# A minibinder for a Bradyrhizobium PAS domain

A histidine sits on a helix of the target, a PAS domain-containing protein from Bradyrhizobium, where a tryptophan and a phenylalanine of the starting minibinder meet it. Nearby runs a valine-rich strand. Every structure and binding outcome here is computed, and none has been measured.

Target: MVETPMTAIVRVDRNGAISHWNAAAEQLFGFTSLEAIGSALELIIPPPSHACHRDGFARYVESGISTLPETVVAVGRHKNGQPVRFQISTRAVLDELGAIAGVEGLMRAD

Starting binder: MLSEEERERIAEVLRTNDLERIKAVRREFGLTAKELLKVGSEILSDEEYAEFFWGNIFPLFYEDNQ

The two are predicted to dock like this:
């Protein structure tokens, strides 16, 4: 019996550290929540892209521009080293003053 | 609608990971960032697409929002 795909929910704080990692994220990327929470998001990003992503994320948070992204295809890295193809949509998580406190990604296997 | 030849030409530019060339090809074909990513995701290998995506998504995304 094929189960309905569940949405992986991954949240990072303003420093890019993973703060939420649900069961679907564990299935999608192979890391348990204990392994993922507290790690940099680069945990699931191929190493050649780590610097660019880190710099781009920091600039995004600093900009203060809260933009609603469209659903797009991305490819990340599974714990076993294999590529993971997924659809992602993201949203800013705002604090009570309206500043960016983090980013939440909703992901589904592609 | 992009032809197969046009899609391959776009993909070749994406493989360079040269942001200025990528911006130029996007302007040439009148594509949004989402449309450009779609071409990349359909033509490039997973390894090629990942490098393109994570290396360029932020500057491409800003261009769409400005």
């Amino acid at each position: 019996m094929v189960e309905t795909p569940m949405t992986a929910i991954v949240r990072v704080d303003r420093n890019g550290a993973i703060s939420h990692w649900n069961a679907a994220a564990e299935q999608l990327f192979g890391f348990t929540s204990l392994e993922a929470i507290g790690s940099a998001l680069e945990l699931i990003i191929p190493p050649p892209s780590h610097a660019c992503h880190r710099d781009g994320f920091a600039r995004y948070v600093e900009s203060g521009i809260s933009t609603l992204p469209e659903t797009v295809v991305a490819v990340g890295r599974h714990k076993n080293g294999q590529p993971v193809r997924f659809q992602i949509s993201t949203r800013a998580v705002l604090d009570e003053l309206g500043a960016i406190a983090g980013v939440e990604g909703l992901m589904r296997a592609d | 609608m992009l032809s197969e030849e046009e899609r391959e030409r776009i993909a070749e530019v994406l493989r360079t990971n040269d942001l200025e060339r990528i911006k130029a090809v996007r302007r040439e074909f009148g594509l949004t960032a989402k449309e450009l990513l779609k071409v990349g995701s359909e033509i490039l290998s997973d390894e090629e697409y990942a490098e393109f995506f994570w290396g360029n998504i932020f500057p491409l995304f800003y261009e769409d929002n400005q």

The 66-residue binder presents its third and fourth helices to the site. Each trial makes one substitution in the incumbent, the best design so far.

## Trial 1: D64->E

Binder D64, on helix 4, has no lasting contact with the target. Against the incumbent, the D64->E variant ties on predicted affinity. The longer acid finds no partner either, and binder K34 loses its salt bridge to target E70 at no evident cost. D64 stays.

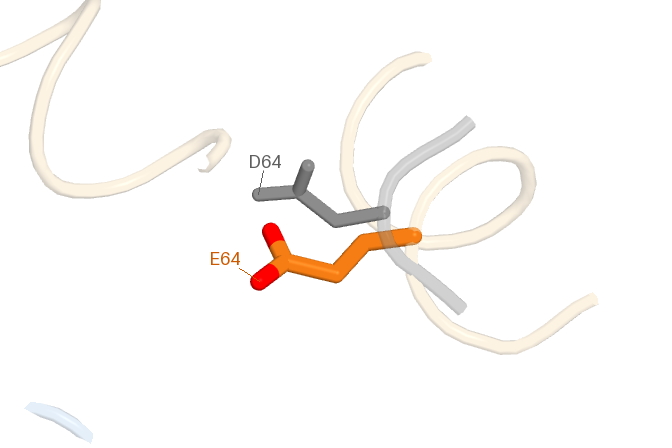
D64->E, with no target residue near enough to draw; close-ups show old side chains in gray, new ones in orange and target residues in blue. Here and below, any dashes link polar atoms that lie close in one sampled model; a bond that most other predictions lack is treated as absent in the text.

## Trial 2: P59->E

Binder P59, also on helix 4, makes no stable contact. Relative to the incumbent, P59->E yields a better predicted binder and is carried forward. The glutamate forms a salt bridge with target R59, while binder A50 and E51 gain contact with target P46 and P48, respectively. Charge pairing probably helps, and removing a proline may also steady the helix.

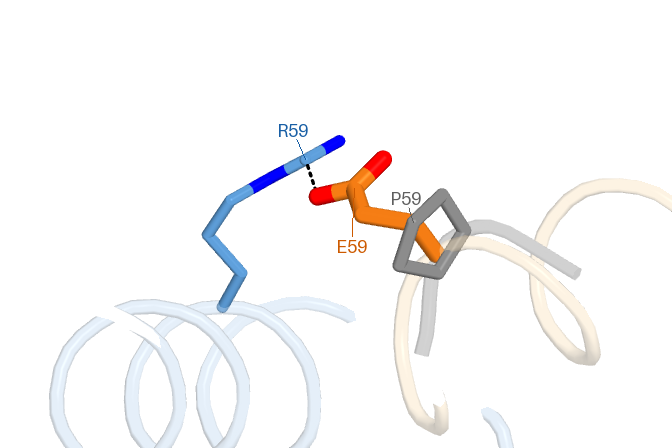
P59->E beside target R59.

## Trial 3: F53->G

Binder F53, on helix 4, rests against V72 and A74 of the target strand. Under F53->G, modelled binding is worse, so F53 stays. Glycine touches neither residue, and binder D46 and Y49 slip from target P83 and V75, respectively. The likely costs are an uncovered hydrophobic patch and a more flexible helix.

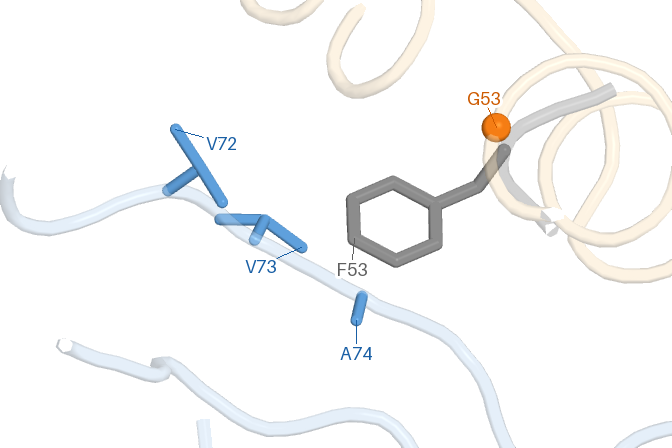
F53->G with target V72, V73 and A74.

## Trial 4: F58->L

Binder F58, on helix 4, lies across H53, G56, F57 and Y60 of the target helix. Benchmarked against the incumbent, the F58->L variant ranks about equally for predicted binding and is set aside. Leucine holds only target G56 and F57, which suggests that covering these two is enough.

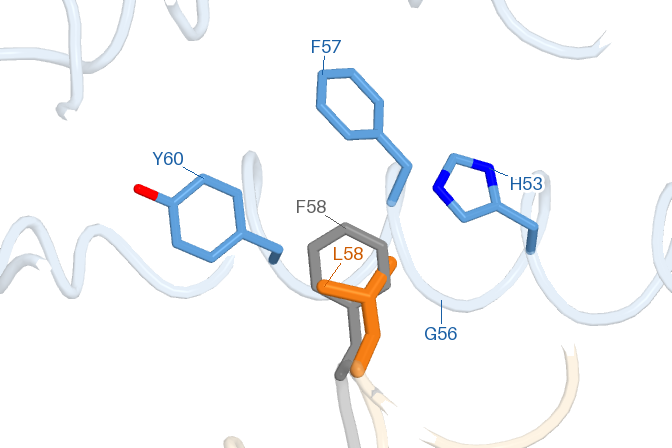
F58->L with target H53, G56, F57 and Y60.

## Trial 5: A50->E

Binder A50, on helix 4, nestles against target P46 and V75. With A50->E in place, the target is predicted to be engaged less well than by the incumbent, so A50 stays. Glutamate keeps both contacts and adds a salt bridge to target R77, but binder D46, Y49 and E51 lose target P83, V75 and P48, respectively. A large, charged side chain in this nonpolar spot seems to disturb more than its ion pair repays.

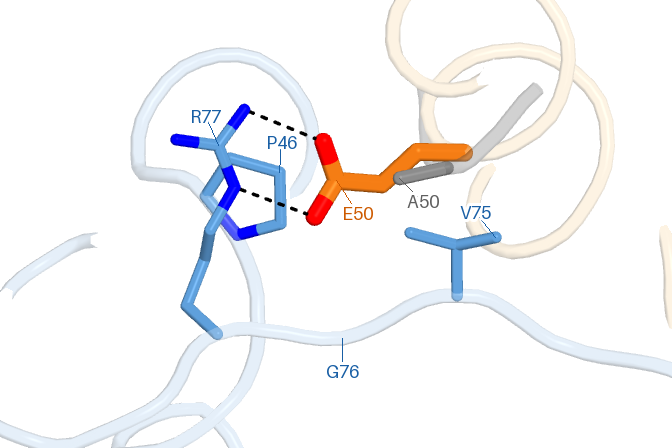
A50->E with target P46, V75, G76 and R77.

## Trial 6: E59->L

Binder E59 pairs with target R59. Against the incumbent, the E59->L variant loses on computed affinity and is dropped. Leucine makes no lasting contact, and binder Y49 leaves target V75. Since leucine suits a helix well, the result suggests that the glutamate contributes through its charge, beyond simply replacing proline.

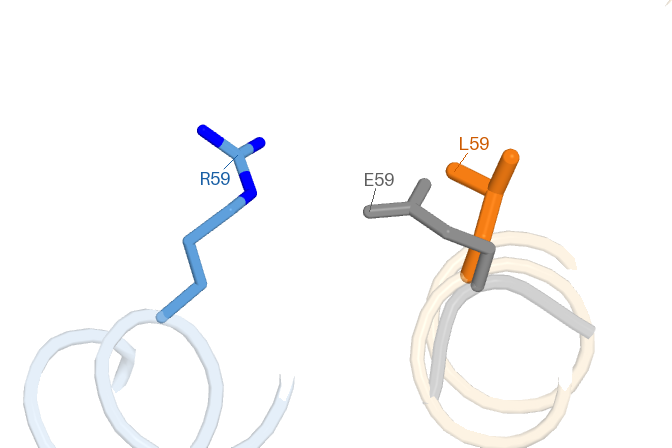
E59->L beside target R59.

## Trial 7: E51->M

Binder E51, on helix 4, touches target P48 and shares a backbone hydrogen bond with target S49. Relative to the incumbent, E51->M gives an equivalent binder in the prediction and is not kept. Methionine retains the proline contact but not the hydrogen bond, and binder Y49 loses target V75. Nonpolar character alone apparently brings no net gain.

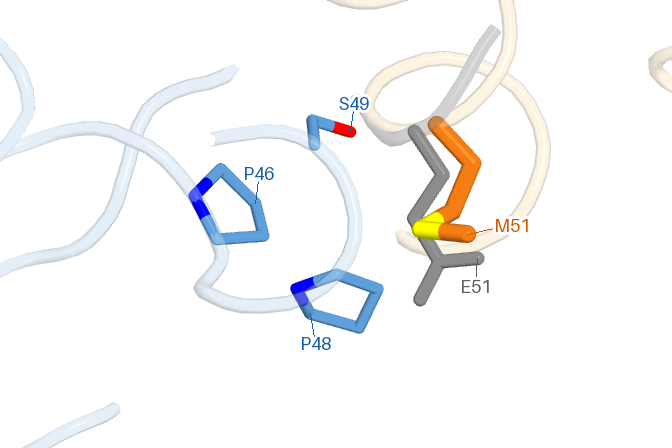
E51->M with target P46, P48 and S49.

## Trial 8: E51->I

The same binder glutamate, with its contacts to target P48 and S49, now gives way to a branched side chain. Under E51->I, predicted binding is better, and the variant becomes the incumbent. Isoleucine reaches both target P46 and P48 and preserves the hydrogen bond to S49, while binder Y62 settles against target R59. Its compact shape plausibly fits the proline rings better than flexible methionine does.

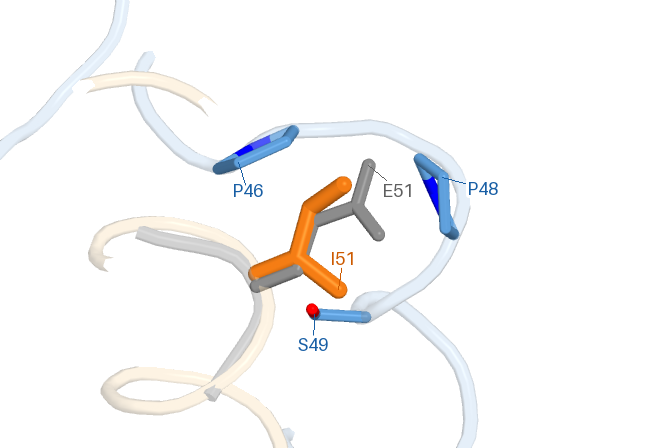
E51->I with target P46, P48 and S49.

## Trial 9: K34->A

Binder K34, on helix 3, forms a salt bridge with E70 in a target loop. Benchmarked against the incumbent, K34->A earns about the same predicted rank, so K34 stays. Alanine merely rests against target E70, and binder N65 loses a hydrogen bond to target T67. Neither polar link seems essential, perhaps because water competes for both.

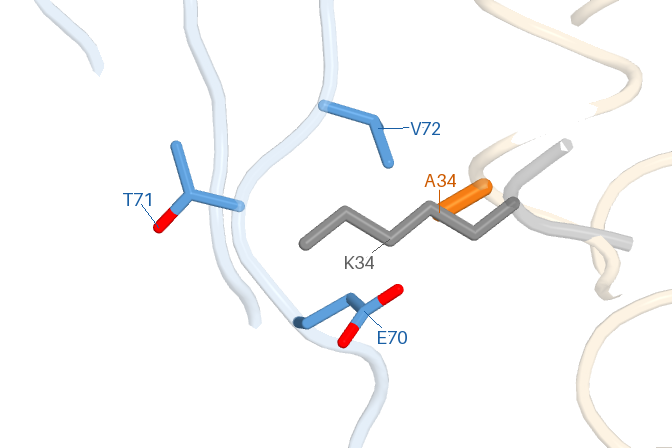
K34->A with target E70, T71 and V72.

## Trial 10: I43->N

Binder I43, on helix 3, has no persistent target contact. With I43->N in place, the target is modelled as engaged about as well as before, and I43 stays. Asparagine also stays clear of the target, which probably explains why the change in polarity matters little.

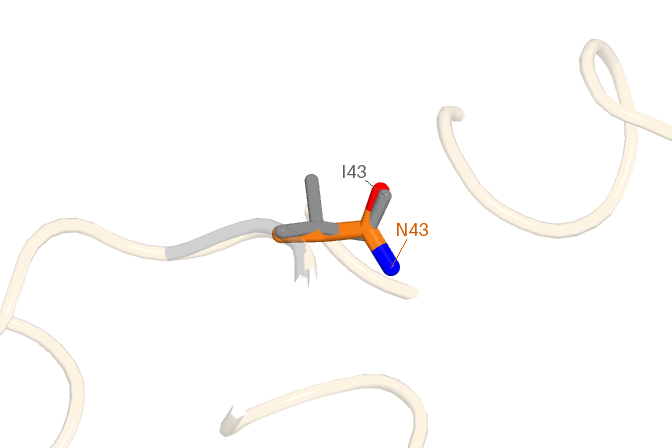
I43->N, with no target residue close enough to show.

## Trial 11: Y49->I

Binder Y49, on helix 4, covers target V73, A74 and V75 and hydrogen-bonds to the V73 backbone. Against the incumbent, the Y49->I variant loses heavily on predicted affinity and is discarded. Isoleucine keeps target A74 and V75 but gives up V73 entirely. Binder F53, Y62 and N65 also lose contacts, although F61 gains target L68. Tyrosine's reach and hydroxyl probably anchor the helix to the strand.

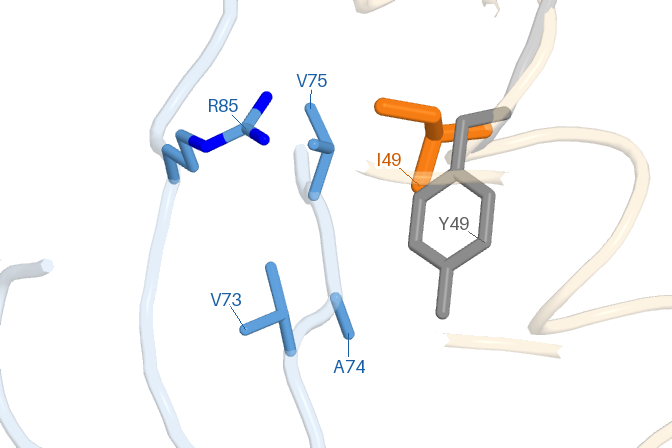
Y49->I with target V73, A74, V75 and R85.

## Trial 12: I57->A

Binder I57 lies on helix 4 without a lasting target contact. Relative to the incumbent, I57->A leaves an equivalent predicted binder and is not adopted. Alanine makes no contact either, and the hydrogen bond from binder N65 to target T67 again appears dispensable.

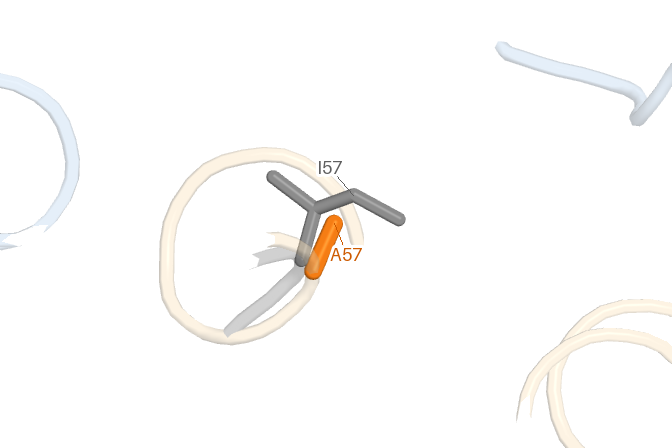
I57->A, with no target residue within drawing range.

## Trial 13: T16->S

Binder T16, on helix 1, lies outside the interface. Under T16->S, computed binding is essentially unaffected, so T16 stays. Serine likewise touches no target residue. Binder Y62 parts from target R59, suggesting that this contact adds little.

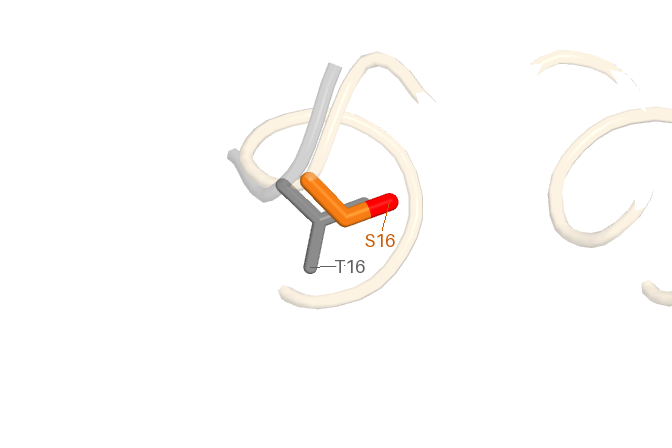
T16->S, with no target residue near enough to appear.

## Trial 14: Y49->V

Binder Y49 spans target V73 to V75 and bonds to the strand's backbone. Benchmarked against the incumbent, the Y49->V variant ranks lower for predicted binding, so tyrosine remains. Valine touches only target V75. New contacts by binder K34, F53 and F58 do not compensate, and Y62 and N65 lose theirs. Like isoleucine, valine lacks the ring and hydroxyl, the likely shared cause. The contacts do not clearly explain why isoleucine fares worse.

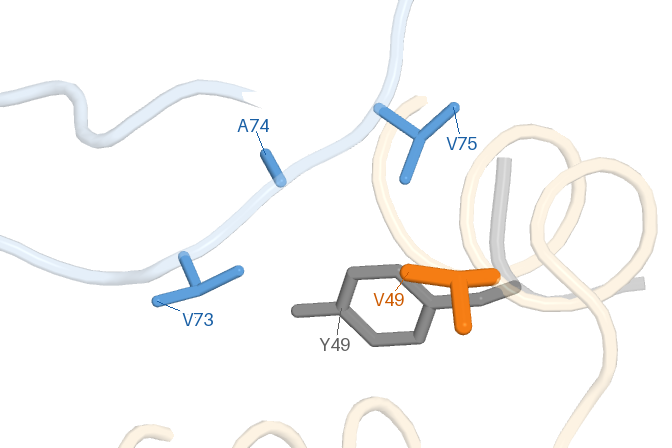
Y49->V with target V73, A74 and V75.

## Trial 15: F58->I

Binder F58 covers target H53, G56, F57 and Y60. With F58->I in place, predicted engagement matches the incumbent's, and F58 stays. Isoleucine, like leucine, keeps only target G56 and F57. Binder F61 gains target L68, while Y62 and N65 lose their partners. The position seems to accept a sizeable hydrophobic group, aromatic or not.

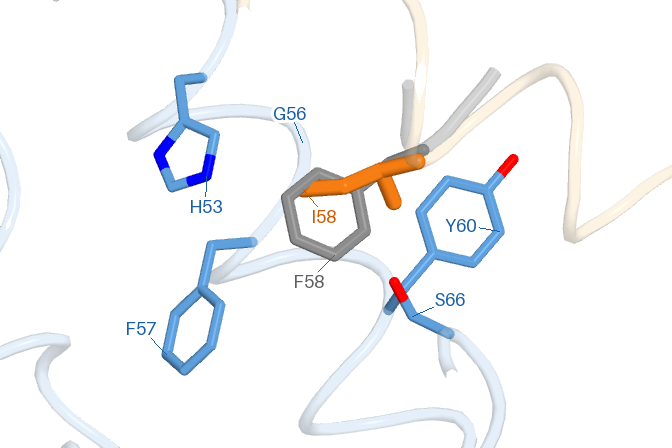
F58->I with target H53, G56, F57, Y60 and S66.

## Trial 16: E59->D

Binder E59 holds the salt bridge to target R59. Against the incumbent, the E59->D variant ties on modelled affinity, so glutamate stays. Aspartate preserves the bridge, though binder W54 loses target P46. Charge apparently matters more than length, perhaps because the flexible arginine can meet either acid.

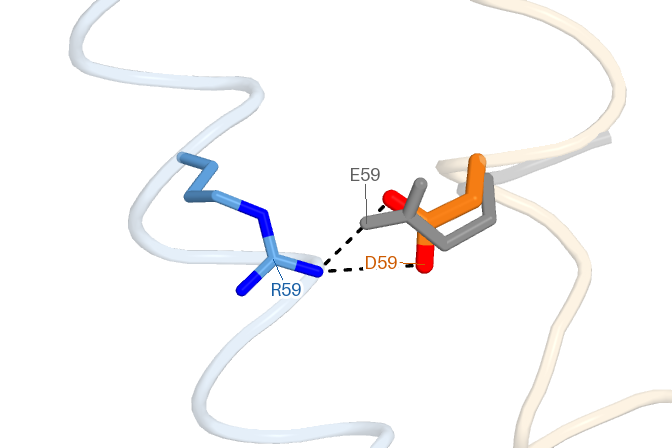
E59->D beside target R59.

## The final design

The best design carries P59->E and E51->I. It is predicted to bind far better than the starting binder, and its interface is modelled with confidence.

Final binder: MLSEEERERIAEVLRTNDLERIKAVRREFGLTAKELLKVGSEILSDEEYAIFFWGNIFELFYEDNQ

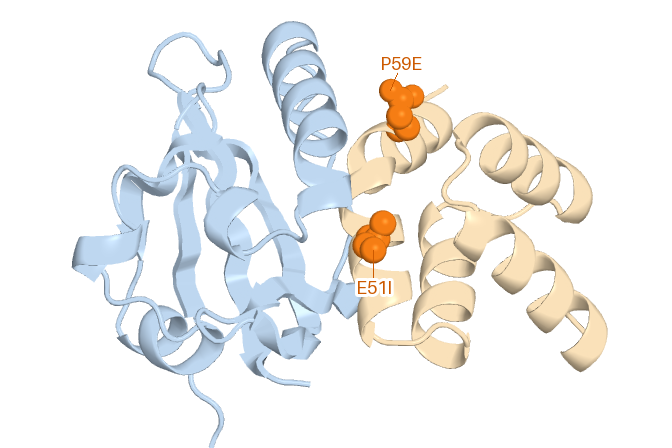
The final complex, with the target in pale blue, the binder in pale orange and the changed side chains as orange spheres.

## What this target wants from a binder

The predictions favor aromatic cover for the target strand from V72 to V75: a tyrosine at binder position 49 that bonds to the backbone, and a phenylalanine at 53. They favor a small residue at binder 50, isoleucine at 51 against target P46 and P48, and either acid at 59 opposite target R59. At binder 58, phenylalanine, leucine and isoleucine serve about equally over target G56 and F57.

Binder W54, against target I45, P46 and H53, and binder D46, paired with target R85, also sit in the interface, but their importance is untested. The substitutions tried at binder 16, 34, 43, 57 and 64 make little predicted difference.

The predictions argue against isoleucine or valine at binder 49, glycine at 53, proline or leucine at 59, and glutamate at 50, where a new salt bridge comes at the expense of neighboring packing.